# Side-chain edits in a minibinder against an ABM domain-containing protein

The target is an ABM domain-containing protein from Aurantimonadaceae.

Target sequence: MIILSGTLKATDERLDALASAMRTVLEETRREAGCIVYSFARDVLEPGLLRIYEEWESRELLAAHVKTAHVAAWHKALAEAGGAEANLHLIEVSSVEDFG

Starting minibinder: SVIAELRRVLEENRGVSIEELYEKVESVFRRYLEENGIEYDEELKTIFKDLFYMLFREASNRPRSIKNFLIYIELLLQ

This is the structural model for those sequences.
């Protein structure tokens, strides 16, 4: 299992303008093989901060994901809106246990 | 490796325009694809360009932007 986790920092105005693009990439990605979790969330305190959280069954399925047309469309929308400061980490998971 | 060469180009070309930086970075990527018999079609050209501008157009923390760019490149070449 692979986690891609971190943030994209832009402005609230930029994130508002990207709302439709974000909906599309979320909907399409959640239909992909190997997608366990795919979530974008705006921070309640920090303006322009988008928290990214993804869980993938394998590195190979994540590699397939980054080559899709819907990811390309998302990156194009971000680039056209002025970009974002990315702080993302790729995490290899050795074990998972349910809590509670 | 292509990752090491991309890192070097991104780290060494401070103070150039984003367009000049893109041209240098793209040249390294394109040469690698040619040397390895990988097709550099219009779809891949668009993916590479949009990824670069997404990460570097507003890069206040350049080392972080470089790290994140290289992760994506590794995934693209897998």
């Amino acid at each position: 299992m692979i986690i891609l986790s971190g943030t994209l920092k832009a402005t609230d105005e930029r994130l508002d303008a990207l709302a439709s693009a974000m909906r599309t990439v979320l909907e399409e990605t959640r239909r992909e093989a190997g997608c366990i979790v795919y979530s974008f969330a705006r921070d309640v305190l920090e303006p322009g901060l988008l928290r990214i959280y993804e869980e993938w069954e394998s590195r190979e399925l994540l590699a397939a994901h980054v080559k899709t047309a819907h990811v390309a469309a998302w990156h194009k929308a971000l680039a056209e809106a002025g970009g974002a400061e990315a702080n993302l980490h790729l995490i290899e998971v050795s074990s998972v246990e349910d809590f509670g | 490796s292509v990752i090491a060469e991309l890192r070097r180009v991104l780290e060494e070309n401070r103070g150039v325009s984003i367009e000049e930086l893109y041209e240098k970075v793209e040249s390294v990527f394109r040469r690698y694809l040619e040397e390895n018999g990988i097709e550099y079609d219009e779809e891949l050209k668009t993916i590479f360009k949009d990824l670069f501008y997404m990460l570097f157009r507003e890069a206040s923390n350049r080392p972080r932007s470089i790290k994140n760019f290289l992760i994506y490149i590794e995934l693209l070449l897998q």

All structures and outcomes here are computed predictions, and none has been checked by experiment.

Step 1. The binder takes two edits, I to F at position 47 and L to F at position 51, both in helix 3. I47 grazes target K67 and A72, and L51 grazes target H75. The pair likely disfavors complex formation strongly, so the starting design remains the incumbent. Both rings press on target H75, and F47 also meets target A72. Crowding around the histidine may be the trouble, though neither edit can be singled out.

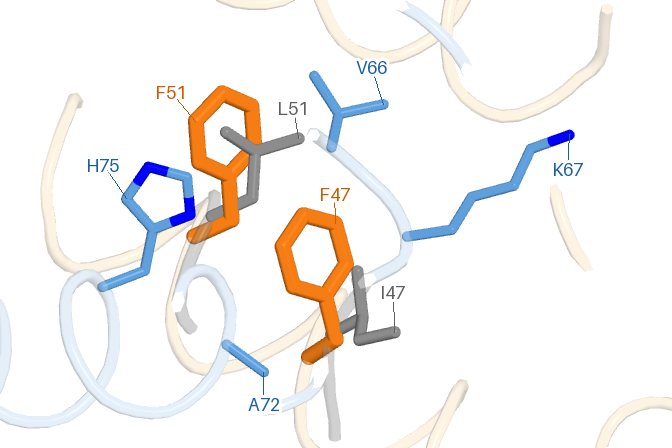
I to F at position 47 and L to F at position 51, with old side chains in gray, new ones in orange, and target V66, K67, A72 and H75 in blue. Here and below, any dashes link polar atoms that lie close in one sampled model; a bond that most other predictions lack is treated as absent in the text.

Step 2. The edits are Y to F at position 53, in helix 3, and Q to F at position 78, the binder's terminus. Y53 brushes target A79 and G83, while Q78 lies against target R59 and A63 and hydrogen-bonds to R59 and, through backbone, K67. Carrying both, the binder is predicted to bind worse than the incumbent, which stays. F53 still brushes target A79, but F78 finds no lasting partner. Losing the glutamine's polar contacts is the likelier cause.

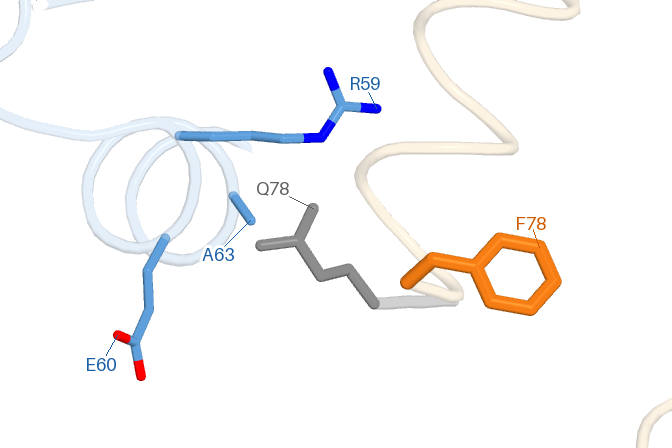
Q to F at position 78, with target R59, E60 and A63.

Step 3. The edit is L to W at position 55, where the helix 3 leucine just reaches target A84 and A86. With it, the binder may well bind the target far less avidly, and leucine stays. W55 rests on target A86 and binder K67 and N68 gain hydrogen bonds, but binder L75 loses target R59. The bulky indole may shift the binder's seating, so added contacts need not mean a better fit.

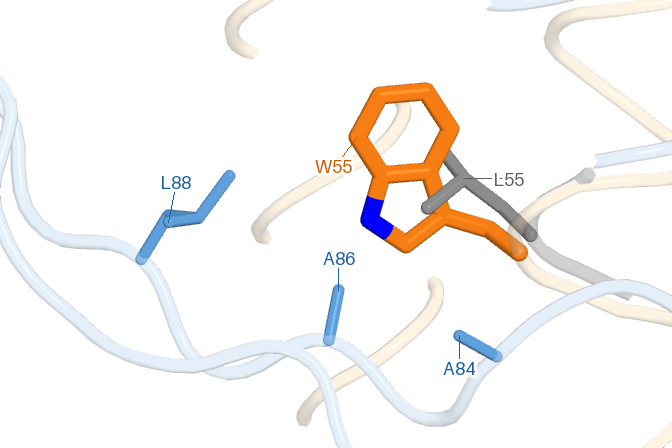
L to W at position 55, with target A84, A86 and L88.

Step 4. The edit D to G at position 50 removes a helix 3 side chain lying against target H75 and K76. The binder bearing it is expected to engage the target more tightly than the incumbent does, and takes its place. G50 only skims target H75, K76 and A79, while binder M54 now reaches A79. The aspartate forms no salt bridge despite the nearby lysine, so removing it may spare the cost of partly burying a charge.

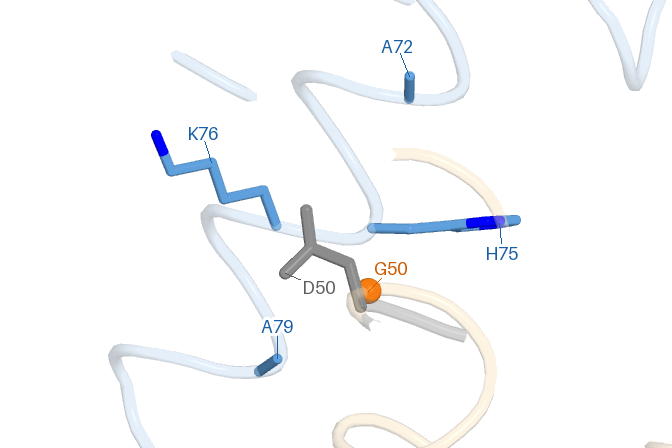
D to G at position 50, with target A72, H75, K76 and A79.

Step 5. This step combines G to Q at position 50 with L to Y at position 75. G50 skims target H75, K76 and A79; L75, in helix 4, nestles among target R59, L62, A63 and V66. The pair is flagged as probably far looser than the incumbent and is dropped. Q50 leans on target H75 and K76. Binder Y75 hydrogen-bonds to target R59 and trades V66 for L90, while binder E74 loses its salt bridge to R59. Tyrosine may be too long for this site, although the glutamine could contribute.

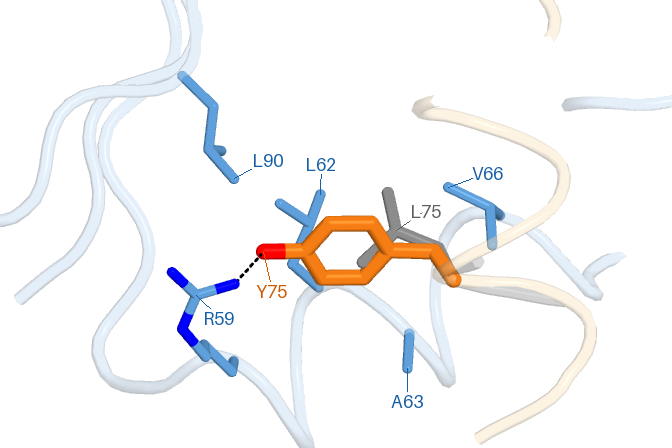
L to Y at position 75, with target R59, L62, A63, V66 and L90.

Step 6. The edits are I to A at position 47 and I to M at position 71. In the incumbent, I47 contacts target K67, and I71, in helix 4, contacts target L90. Together they likely favor complex formation, and both are carried forward. A47 only grazes target A72, M71 spans target L4 and L90, and binder L76 gains target K67. Flexible methionine may suit these strand leucines, or alanine may let the helices settle closer.

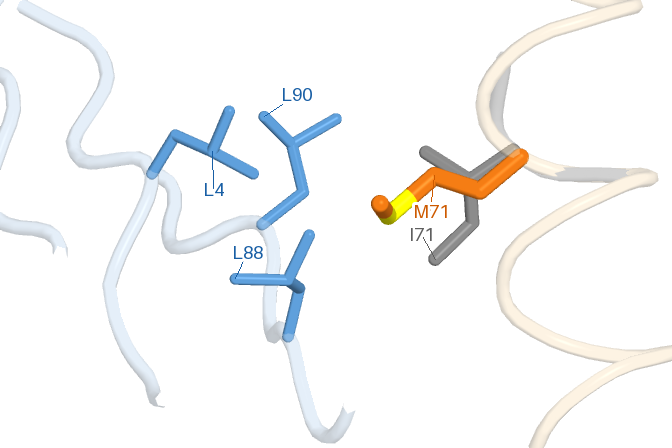
I to M at position 71, with target L4, L88 and L90.

Step 7. Here E to R at position 26 accompanies S to P at position 60. E26, in helix 2, has no stable target partner, and loop residue S60 hydrogen-bonds to target E85. Carrying both, the binder is modelled to bind like the incumbent, which is retained. Neither new residue keeps in contact with the target, suggesting that the serine's hydrogen bond is dispensable, perhaps because water can replace it.

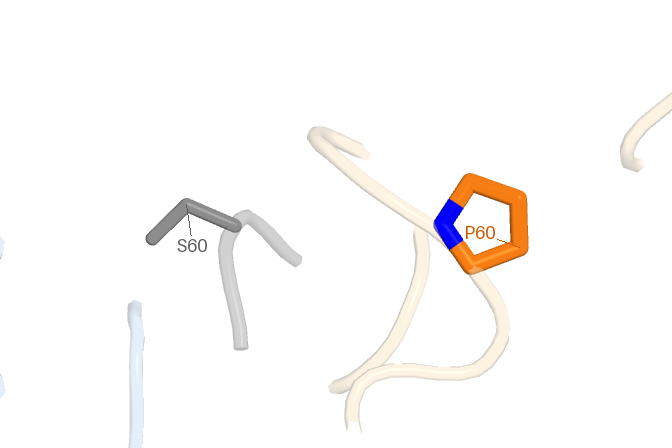
S to P at position 60, with the old binder laid onto the new pose and no target residue near enough to draw.

Step 8. Now E to R at position 26 comes with Y to F at position 40, a loop site. Neither original residue holds on to the target. With these edits, the binder may well bind much as before, and the incumbent stands. R26 and F40 also stay off the interface, which probably explains why reversing a charge and removing a hydroxyl matter so little.

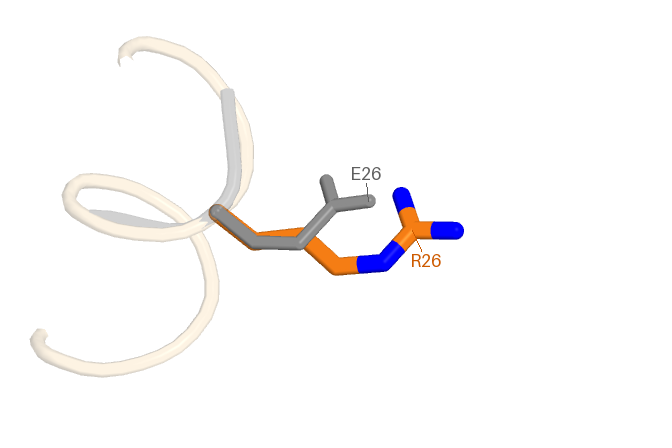
E to R at position 26, with no target residue near enough to draw.

Step 9. The edit L to V at position 76 shortens a helix 4 residue resting on target V66 and K67. The binder bearing it is predicted to engage the target about as tightly as the incumbent does, and leucine is kept. Valine scarcely reaches those residues, and the salt bridge from binder E74 to target R59 disappears. Neither that bridge nor the leucine's full reach seems essential.

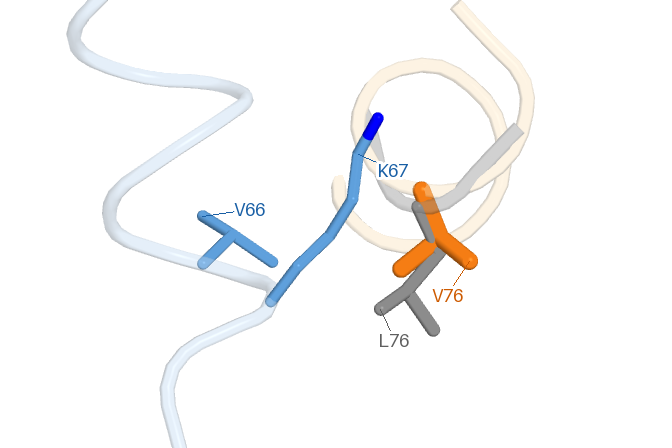
L to V at position 76, with target V66 and K67.

Step 10. The edit is L to V at position 51, where leucine lightly touches target H75. It is flagged as probably looser than the incumbent and is set aside. V51 keeps the light touch, but binder L76 loses target K67. The local contacts explain little. Beta-branched valine is a poorer helix former and may support the binder's own fold less well.

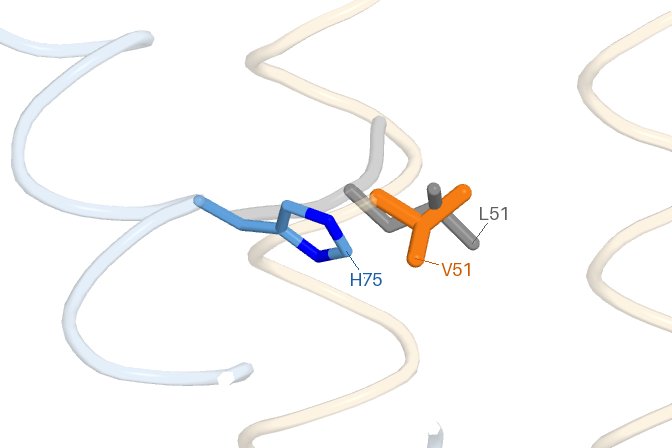
L to V at position 51, with target H75.

Step 11. This step pairs G to Q at position 50 with L to A at position 76. G50 skims target H75, K76 and A79, and L76 rests on target V66 and K67. The combination likely disfavors complex formation and is not kept. Q50 lies against target H75 and K76, while A76 hardly reaches the leucine's partners. Binder E74, L75 and Q78 lose contacts too, so the end of helix 4 may be loosening, though the glutamine's share is unknown.

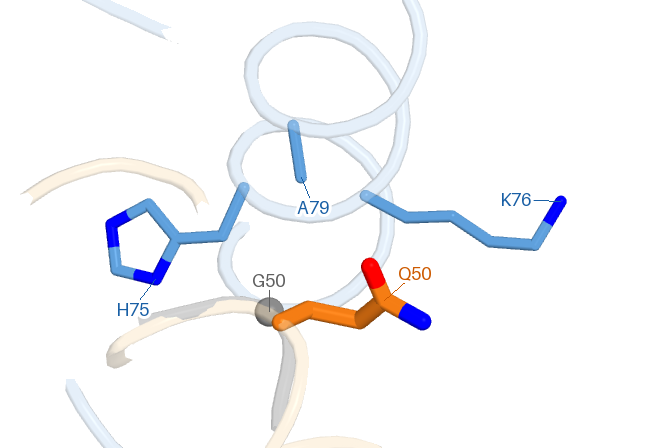
G to Q at position 50, with target H75, K76 and A79.

Step 12. The edits are E to L at position 43, in helix 3, and S to A at position 65, in helix 4. Neither old residue has a persistent target contact. Carrying both, the binder is computed to bind better than the incumbent and replaces it. L43 meets target A69, binder T46 gains target K76, and A65 stays off the interface. Leucine may extend the nonpolar contact surface and alanine may steady its helix; their contributions cannot be separated.

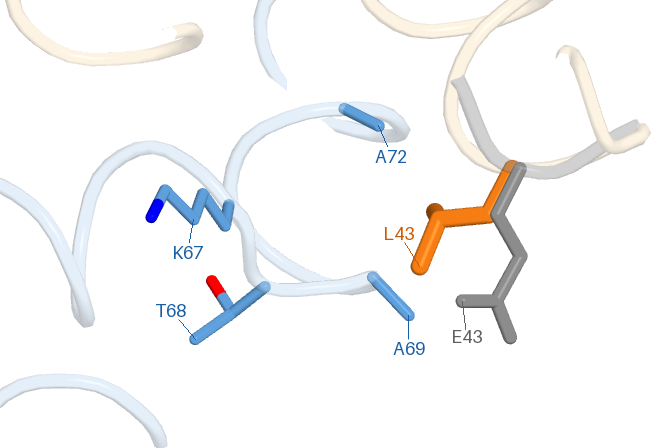
E to L at position 43, with target K67, T68, A69 and A72.

Step 13. The edit E to R at position 58 reverses the charge of a loop residue that forms a salt bridge with target R14. With it, the binder may well bind about as before, so glutamate stays. R58 lies against target R14 despite their like charges. Exposure to water could soften both the original attraction and the new repulsion.

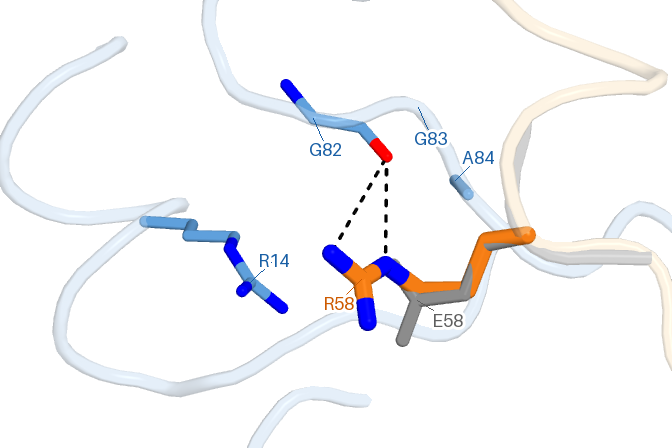
E to R at position 58, with target R14, G82, G83 and A84.

Step 14. The edit is G to W at position 50, where glycine makes glancing contact with target H75, K76 and A79. The binder bearing it is expected to engage the target about as tightly as the incumbent does, and glycine remains. W50 covers those residues, but binder T46 loses target K76 and binder Y72 loses target H75. Gains and losses may cancel. Since a large ring fits, glycine's advantage over aspartate probably involves more than size.

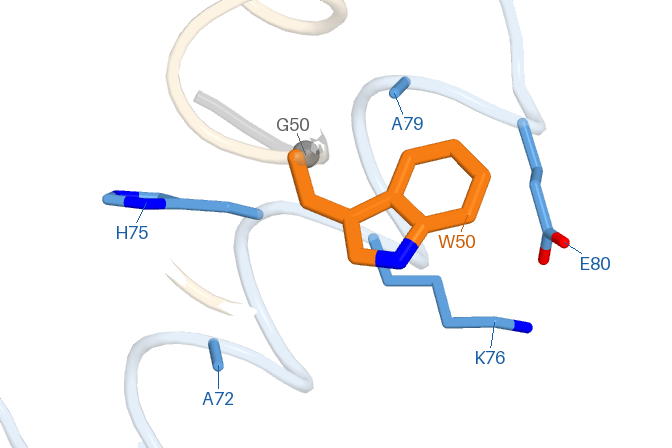
G to W at position 50, with target A72, H75, K76, A79 and E80.

Step 15. Helix 3 takes L to I at position 55 and R to W at position 57. L55 brushes target A84 and A86, while R57 lies on target G82 and hydrogen-bonds to the backbone of A79. The pair is flagged as probably indistinguishable from the incumbent, which stays. I55 keeps the light contacts, and W57 covers target G82 without the hydrogen bond. Isoleucine plausibly fits by matching leucine's size, and the arginine's bond appears replaceable.

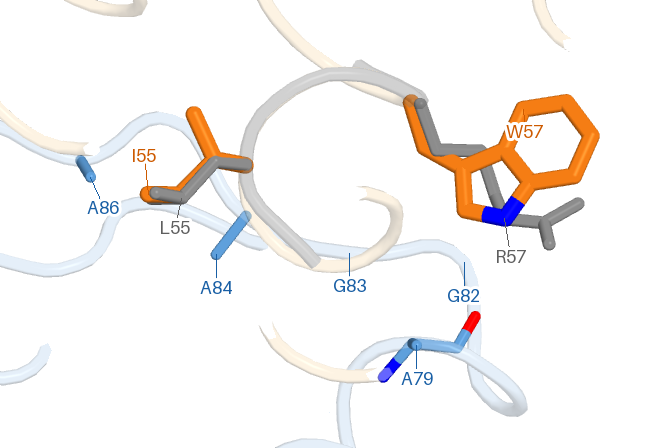
R to W at position 57 and L to I at position 55, with target A79, G82, G83, A84 and A86.

Step 16. The edits are E to Q at position 58 and N to I at position 68. E58 pairs with target R14; N68, in helix 4, touches target L88 and hydrogen-bonds to its backbone. Together they likely leave complex formation about unchanged, and neither is adopted. Q58 bonds to the backbone of target G82 and contacts G83 and A84, while I68 lies along target A86, N87 and L88. These contacts may offset the lost polar ones.

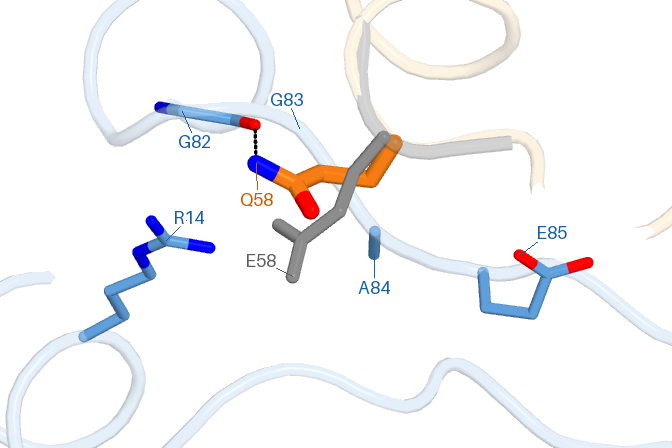
E to Q at position 58, with target R14, G82, G83, A84 and E85.

Step 17. This step joins M to R at position 54 with L to Y at position 75. M54, in helix 3, sits against target H75, L78 and A79, and L75 against target R59, L62, A63 and V66. Carrying both, the binder is predicted to bind far worse than the incumbent, which stands. R54 keeps the main-chain bond to target A84 and hydrogen-bonds to target H75, and Y75 bonds to target R59, but binder N68 loses target L88. A charge in a largely nonpolar site, an oversized ring, or both may be responsible.

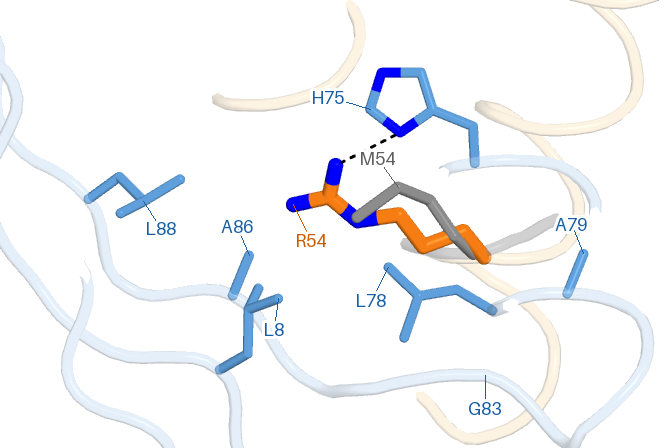
M to R at position 54, with target L8, H75, L78, A79, G83, A86 and L88.

Step 18. The edit E to A at position 58 removes the carboxylate that pairs with target R14. With it, the binder may well bind much as before, and the incumbent is unchanged. A58 rests on target G83 and A84, and binder N61 loses its backbone hydrogen bond to target E85. As with arginine and glutamine here, the salt bridge appears to add little.

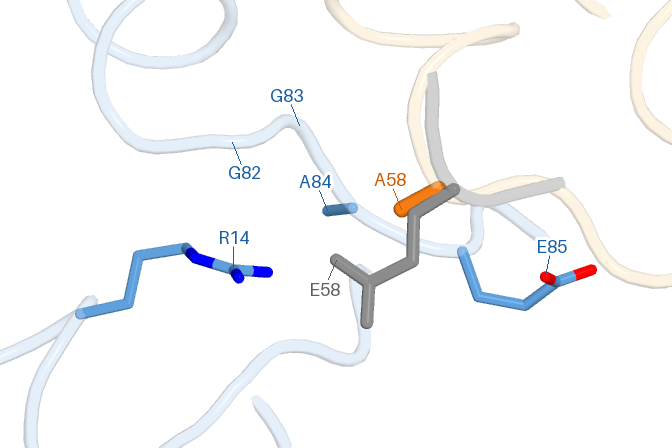
E to A at position 58, with target R14, G82, G83, A84 and E85.

The best design overall is the incumbent from step 12, predicted to bind far better than the start. It carries E to L at position 43, I to A at position 47, D to G at position 50, S to A at position 65 and I to M at position 71, and its interface is modelled with confidence.

Final sequence: SVIAELRRVLEENRGVSIEELYEKVESVFRRYLEENGIEYDELLKTAFKGLFYMLFREASNRPRAIKNFLMYIELLLQ

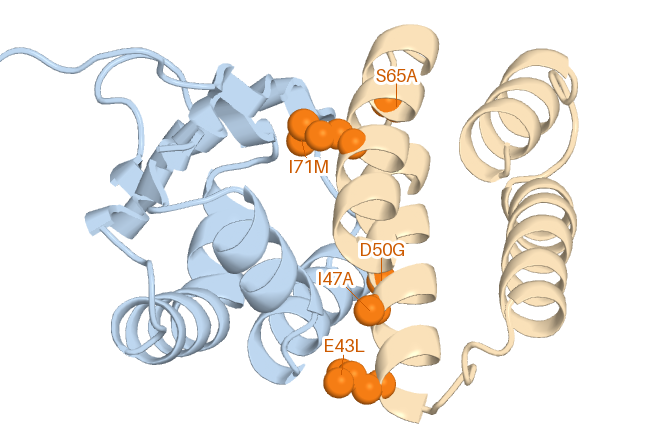
The whole final complex, with the target in pale blue, the binder in pale orange and the side chains that differ from the start as orange spheres.

The predictions favor a binder whose helices 3 and 4 present medium-sized nonpolar side chains: M54 against target H75, L78 and A79, and L75 among target R59, L62, A63 and V66. Binder Y72, never varied, contacts target V66, H75 and L88, while polar Q78 bonds to target R59. Binder A47 with M71, and L43 with A65, are favored as pairs. At binder position 50, glycine is preferred to aspartate and tryptophan does about as well as glycine. Position 51 favors leucine, and position 55 a side chain of leucine's size. The polar contacts at binder positions 57, 58, 60 and 68 appear negotiable.

The predictions argue against binder W55 and V51 directly. From paired edits only, they also caution against F47 with F51, F53 with F78, Q50 with A76, and Y75 with either Q50 or R54. Overall, they favor preserving the nonpolar fit of the two helices over adding hydrogen bonds at its expense.